The target is the phosphatase YfbT from Dermatophilus congolensis.

Target sequence: MAFYGGMTSAAELIAPCRALLMDMDGTLVNSNAAVERAWAAWAQAVGADPQEVLSFCHGQPVPVTMRRFAPQWSEERIVEEVERHIAREVEDVADVTLMPGALELTQWLDEQDMPWAVVTNSPGELARRRLAAAGLQPPVLVTASDVTAPKPAPDPYEYAAELLAVLPSEALAVEDSPAGLAAGREAGCVTVAVMGACDADLVLADPDELLMLLREVHEQ

Starting minibinder sequence: MPRRTPDDLPLTPEEEERFEQLMDYNAERLDAALASGSSSSDSALEAYYERYDRYLDAFEAEND

This is the structural model for those sequences.
């Protein structure tokens, strides 16, 4: 009996993958209110439209957002303002929580001894503070402090795959942002969009749906 | 300067093939870095050898 070729199911995309490389903010960690408070305060202080800043800022490195909305600033001023913004964010983690299914997914990965990493455009101190507040301890953490080119460049996902000793093509890049999906795609990962993101190899609602698929594949 | 090699580990045929896949990827990364001009040859080679060592470490841990 001839097999019909060309069928690509979620299971077929997931089955060959050996690792998960997962974004932090908006994917595993719900820091949305904290991120938006910091940017709304910045926008007000500099005379930028808060709604425009909030529509752009998610998933972006802090200096990218500042260059977009304060294009008149020198690089020296950008460096100073970035430092102040990060310091504010480091101090404001009280309402940081987990996205739906994030705890269960990460616990399942640990139970299966399946390699995983957090890959974030957040700088190192902030990433560690938010992960601690959310109660996550990834075996590998790649932050903006660990790479020269942040998302959407492929560098963070390439480095995470390297640290886990997997090919990028064997890893799922799990993301809620266009910049992160572009980074994962350019790295050669299988891309998984969650939390309303799209334009990926697989589009799921949240980490809980990803966990359901992983269990289905690994139980058979 | 002799770097560890996979011959220093008791690899199965599957593990040898796996290491070869990782090293093919490692070579592609080196070639891309040299072609782009975004890093010096010394920096690109350093990154290549760091990945080489990391991949060997992964197999060494599996044989413990």

All structures and binding changes described here are computational predictions, and none has been checked by experiment.

## Variant 1

R18Q+L22P+R51K+R54L ranks far worse than the starting design, which is the first reference. In that design, binder Arg18 and Arg54 form salt bridges with target Glu170 and Glu162, respectively, and binder Leu22 rests against target Val166 and Leu167. The variant cannot be placed reliably, perhaps because it loses both bridging charges and puts a proline into helix 1.

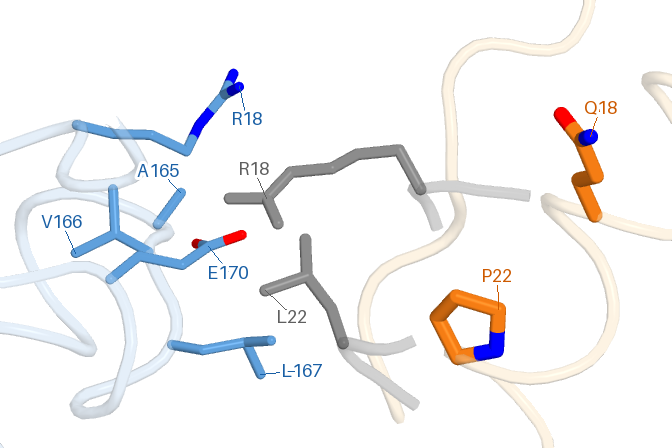
R18Q and L22P are overlaid on the reference pose near target Val166, Leu167 and Glu170, with old side chains gray, new ones orange and target residues blue. Each close-up shows one of several predicted models, with close polar atoms joined by dashes; some don't hold up in repeat predictions, and the text doesn't count them.

## Variant 2

R51K+R54K is predicted to impair binding severely. Both binder arginines lie against target Glu162, and Arg54 also reaches target Leu163. Lysine keeps the charge, yet no dependable complex emerges, suggesting that arginine's reach or flat guanidinium group matters at one or both positions.

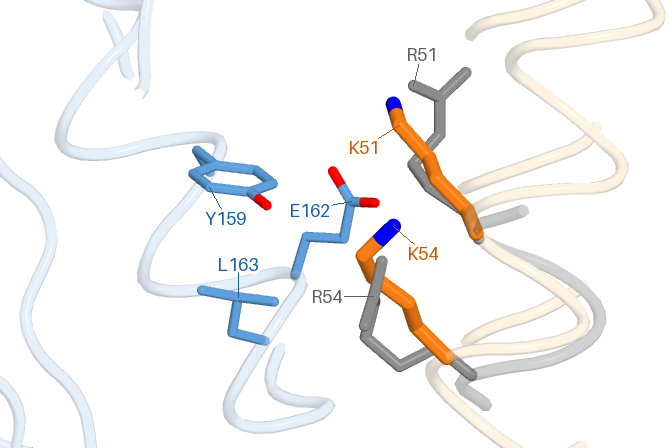
R51K and R54K appear beside target Tyr159, Glu162 and Leu163.

## Variant 3

With L22A+R29G, predicted binding is much weaker. Alanine shortens the side chain that covered target Val166 and Leu167, while glycine cannot bridge to target Glu158 and may loosen the helix. Either could explain why the binder's position becomes uncertain.

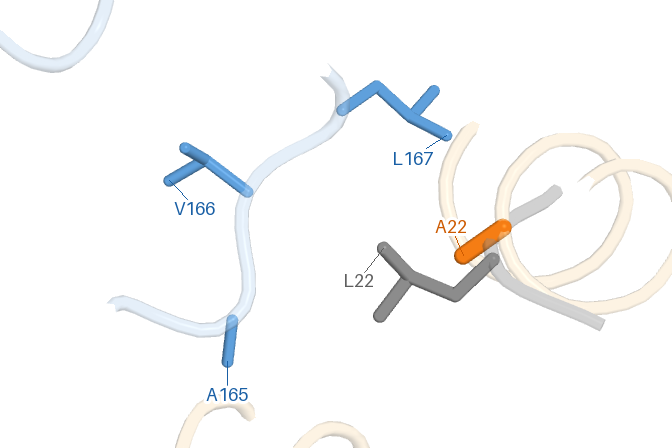
L22A is shown with target Ala165, Val166 and Leu167.

## Variant 4

S41A+E62Q outperforms the reference in silico and takes its place. Neither original residue has a consistent target contact. Binder Ala41 still has none, while Gln62 grazes target Leu164. Binder Arg54 shifts its packing from target Glu162 to Tyr159 but keeps its salt bridge. Alanine's preference for helices, or less negative charge near an acidic surface, might help, though the effects cannot be separated.

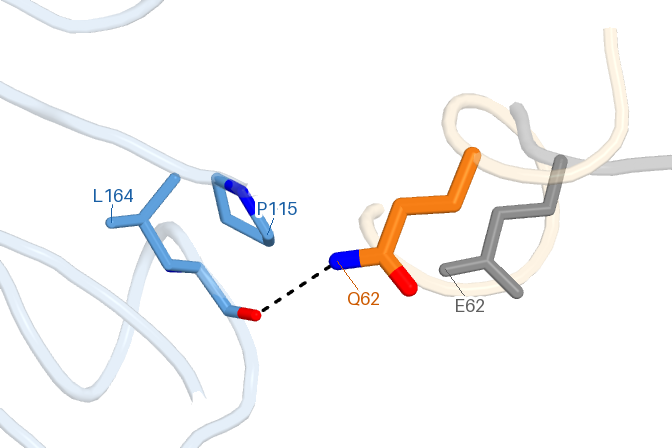
E62Q appears near target Pro115 and Leu164, with the old binder overlaid on the new pose.

## Variant 5

R18H+R29W+R54M+Y55F is far inferior by the score. In the reference, these three binder arginines supply the salt bridges to target Glu158, Glu162 and Glu170. Their largely neutral replacements are unlikely to substitute for that pairing, and no convincing binding mode remains.

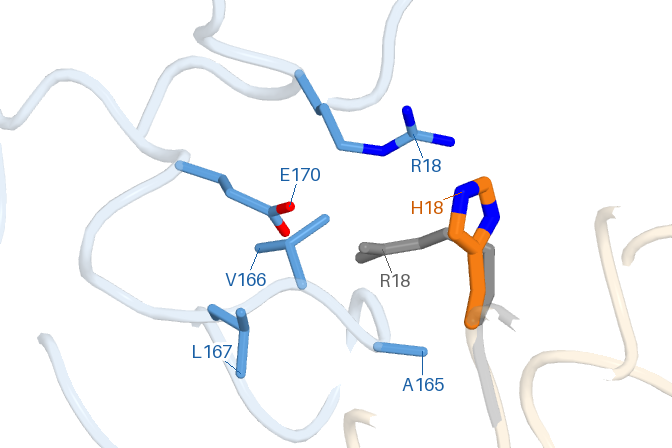
R18H is overlaid on the reference pose near target Arg18 and Glu170.

## Variant 6

Y25D+R51Q+Y55F+A58L underperforms badly in silico. Binder Tyr25 had covered target Leu167 and Pro168, a nonpolar patch poorly suited to a short, charged aspartate. That is one plausible cause, but four replacements and an unreliable complex leave the question open.

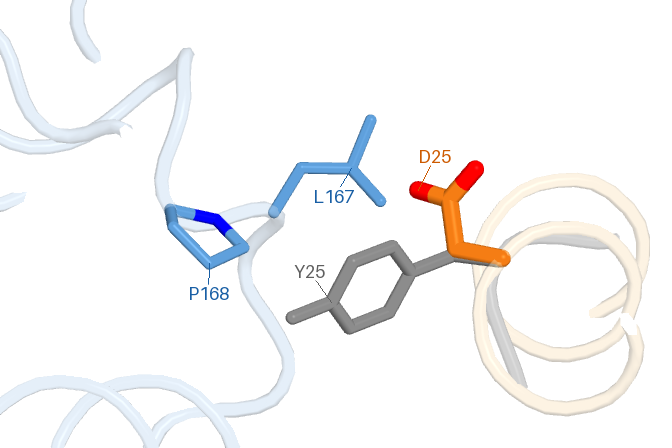
Y25D is overlaid on the reference pose beside target Leu167 and Pro168.

## Variant 7

Predicted binding is far weaker for R29I+R51L. In the reference, binder Arg29 pairs with target Glu158 and Glu162, and binder Arg51 leans on the latter. Hydrocarbon side chains offer these carboxylates no polar partner, which may be why the variant finds no clear placement.

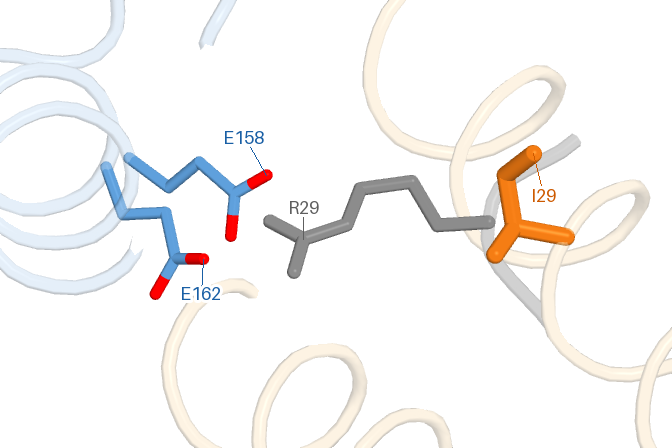
R29I is overlaid on the reference pose facing target Glu158 and Glu162.

## Variant 8

E15Q+D31E+L45I+F59L ranks better and becomes the reference. Binder Leu59 settles against target Ala165, which Phe59 only brushed, while binder Tyr55 loses its contact with that alanine. The other three positions have no persistent target contact before or after. Leucine may fit this small nonpolar spot better, although it is not tested alone.

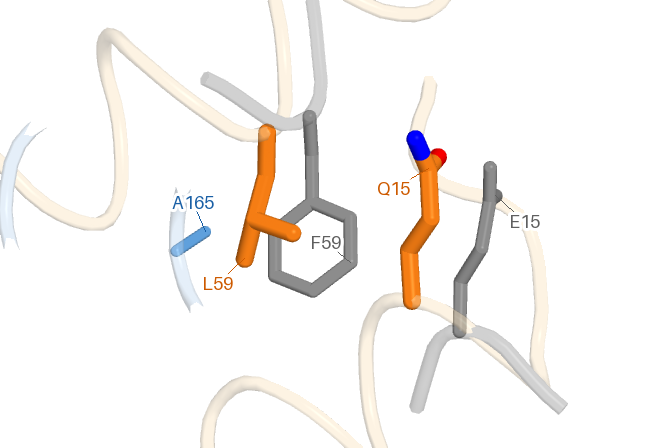
F59L and E15Q are shown with target Ala165.

## Variant 9

L22W+R54I ranks much worse. Binder Leu22 had fitted along the target loop from Ala165 to Leu167, where tryptophan may be too bulky. Isoleucine cannot reproduce binder Arg54's combination of a salt bridge to target Glu162 and packing against target Tyr159 and Leu163. The resulting arrangement is too uncertain to interpret.

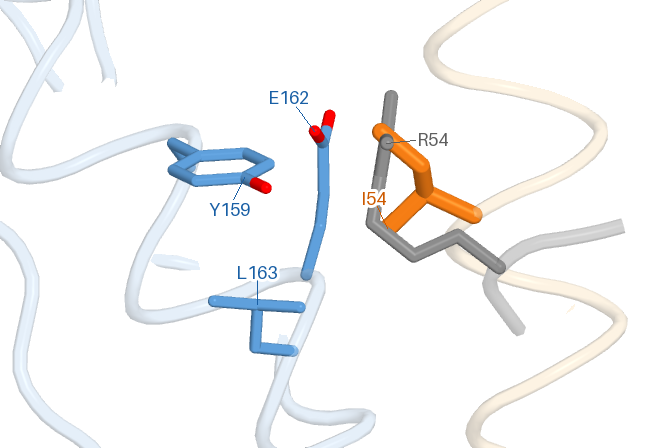
R54I appears among target Tyr159, Glu162 and Leu163.

## Variant 10

A35S+Y55L is inferior by the score, though less drastically. Binder position 35 makes no regular contact either way. Binder Leu55 touches target Ala165, whereas Tyr55 lay against target Glu162, and binder Ala58 loses its own contact with that alanine.

There are gains too: binder Arg18 hydrogen-bonds to the target Ala165 backbone, and binder Arg51 bridges to target Glu162. The contacts therefore do not readily explain the decline.

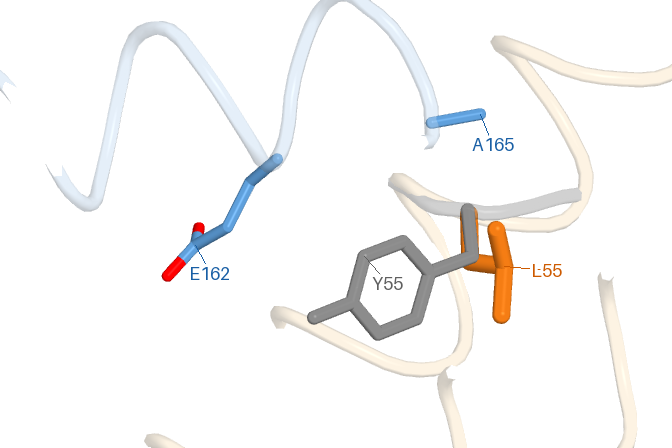
Y55L is shown with target Glu162 and Ala165.

## Variant 11

R18F+L59Q is predicted to impair binding greatly. Phenylalanine removes a possible repulsion between binder Arg18 and the target's own Arg18, but also the charge that pairs with target Glu170. Glutamine puts a polar group where leucine met target Ala165. Both may contribute to the lack of a credible complex.

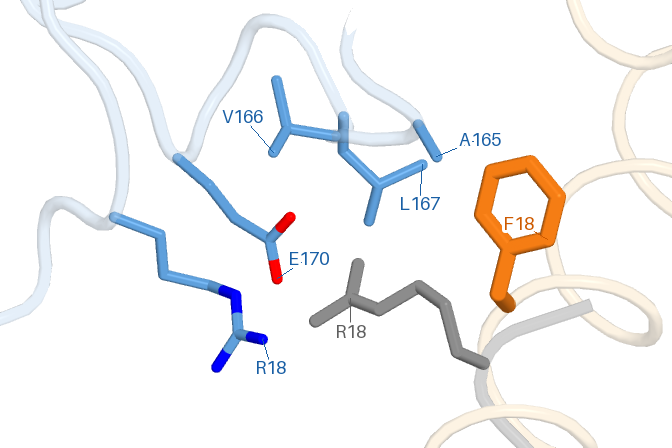
R18F is overlaid on the reference pose near target Arg18 and Glu170.

## Variant 12

In silico, R18W+L22F+R51S+Q62N underperforms by a wide margin. Aromatic rings replace the binder's partners for target Glu170 and the adjoining loop, and serine is probably too short to reach target Glu162. With no trustworthy placement, the individual effects stay unresolved.

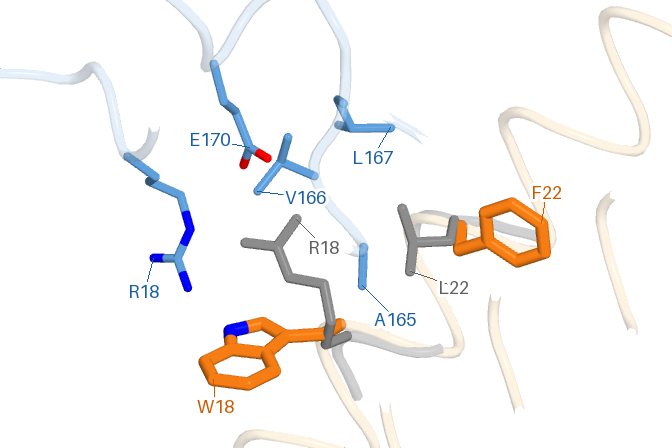
R18W and L22F are overlaid on the reference pose near target Arg18, Val166, Leu167 and Glu170.

## Variant 13

For R18E+L22I+R29E+R54F, predicted binding is much weaker. Two binder charges are reversed opposite target Glu170, Glu158 and Glu162, probably turning attraction into repulsion. Phenylalanine also cannot keep the salt bridge of binder Arg54, and the complex is poorly defined.

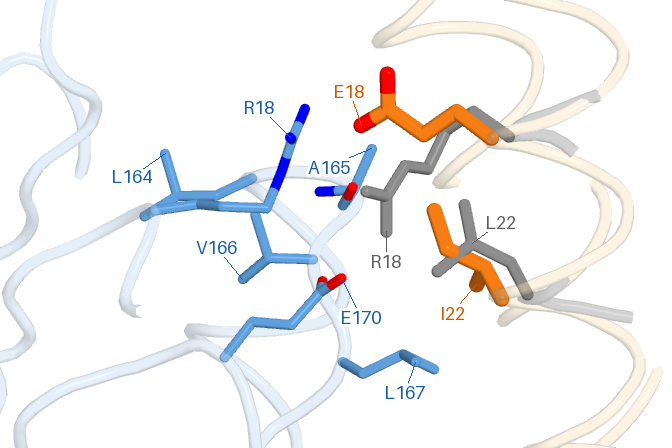
R18E and L22I are overlaid on the reference pose near target Arg18, Val166, Leu167 and Glu170.

## Variant 14

R18F+R54H ranks far worse. The two binder arginines had paired with target Glu170 and Glu162, and the variant has no reliable orientation. Histidine is shorter and mostly uncharged at neutral pH, so it is probably a poor stand-in, though R18F could also account for the result.

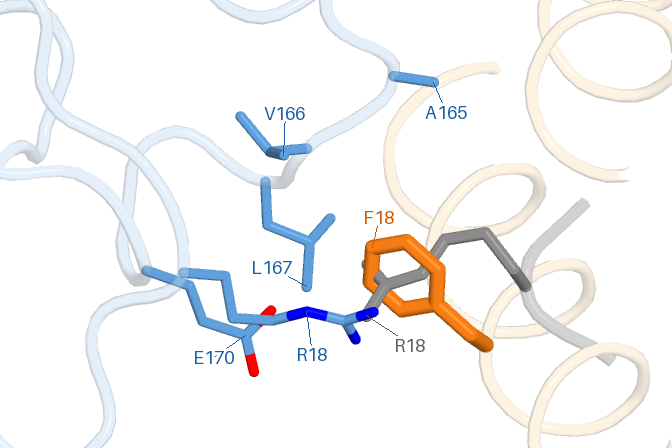
R18F appears with target Arg18, Leu167 and Glu170.

## Variant 15

P10G+Q21L is predicted to improve binding and is carried forward. Binder Gln21 only skimmed target Leu167, whereas Leu21 nestles against it, and binder Arg18 gains a hydrogen bond to the target Ala165 backbone. Position 10, in a binder loop, makes no lasting contact with either residue in place. Better nonpolar coverage is a likely explanation, but a contribution from glycine cannot be excluded.

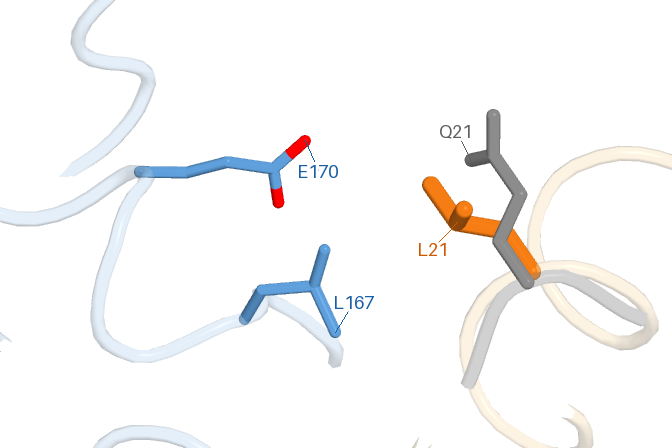
Q21L is shown beside target Leu167 and Glu170.

## What the predictions favor

Variant 15 is the best design overall and ranks far better than the start. It carries P10G+E15Q+Q21L+D31E+S41A+L45I+F59L+E62Q.

Final sequence: MPRRTPDDLGLTPEQEERFELLMDYNAERLEAALASGSSSADSAIEAYYERYDRYLDALEAQND

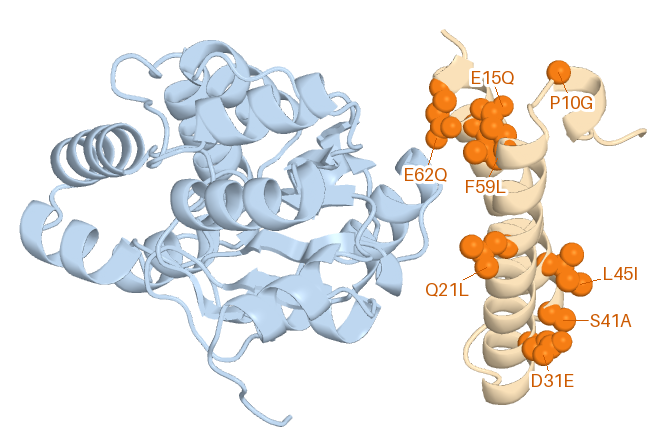
The final complex shows the target in pale blue and the binder in pale orange, with side chains that differ from the start as orange spheres.

The predictions favor arginines facing the target's glutamates: binder Arg18 for Glu170, Arg29 for Glu158 and Glu162, and Arg54 for Glu162. Binder Arg51 and Tyr55 also lie against target Glu162, while binder Arg54 extends over target Tyr159 and Leu163.

Alongside these charges, they favor hydrophobic coverage of target Ala165 through Pro168. Binder Leu21, Leu22 and the ring of Tyr25 gather around target Leu167, and binder Ala58 and Leu59 meet target Ala165.

Every improved variant keeps the interface arginines, Leu22 and Tyr25, and changes only binder positions with little or no prior contact. The results argue against neutralizing or reversing those arginines, swapping both Arg51 and Arg54 for lysine, reshaping Leu22, or putting polar groups on the nonpolar patch. Because all replacements were made in combination, this overall pattern is better supported than any rule for a single position.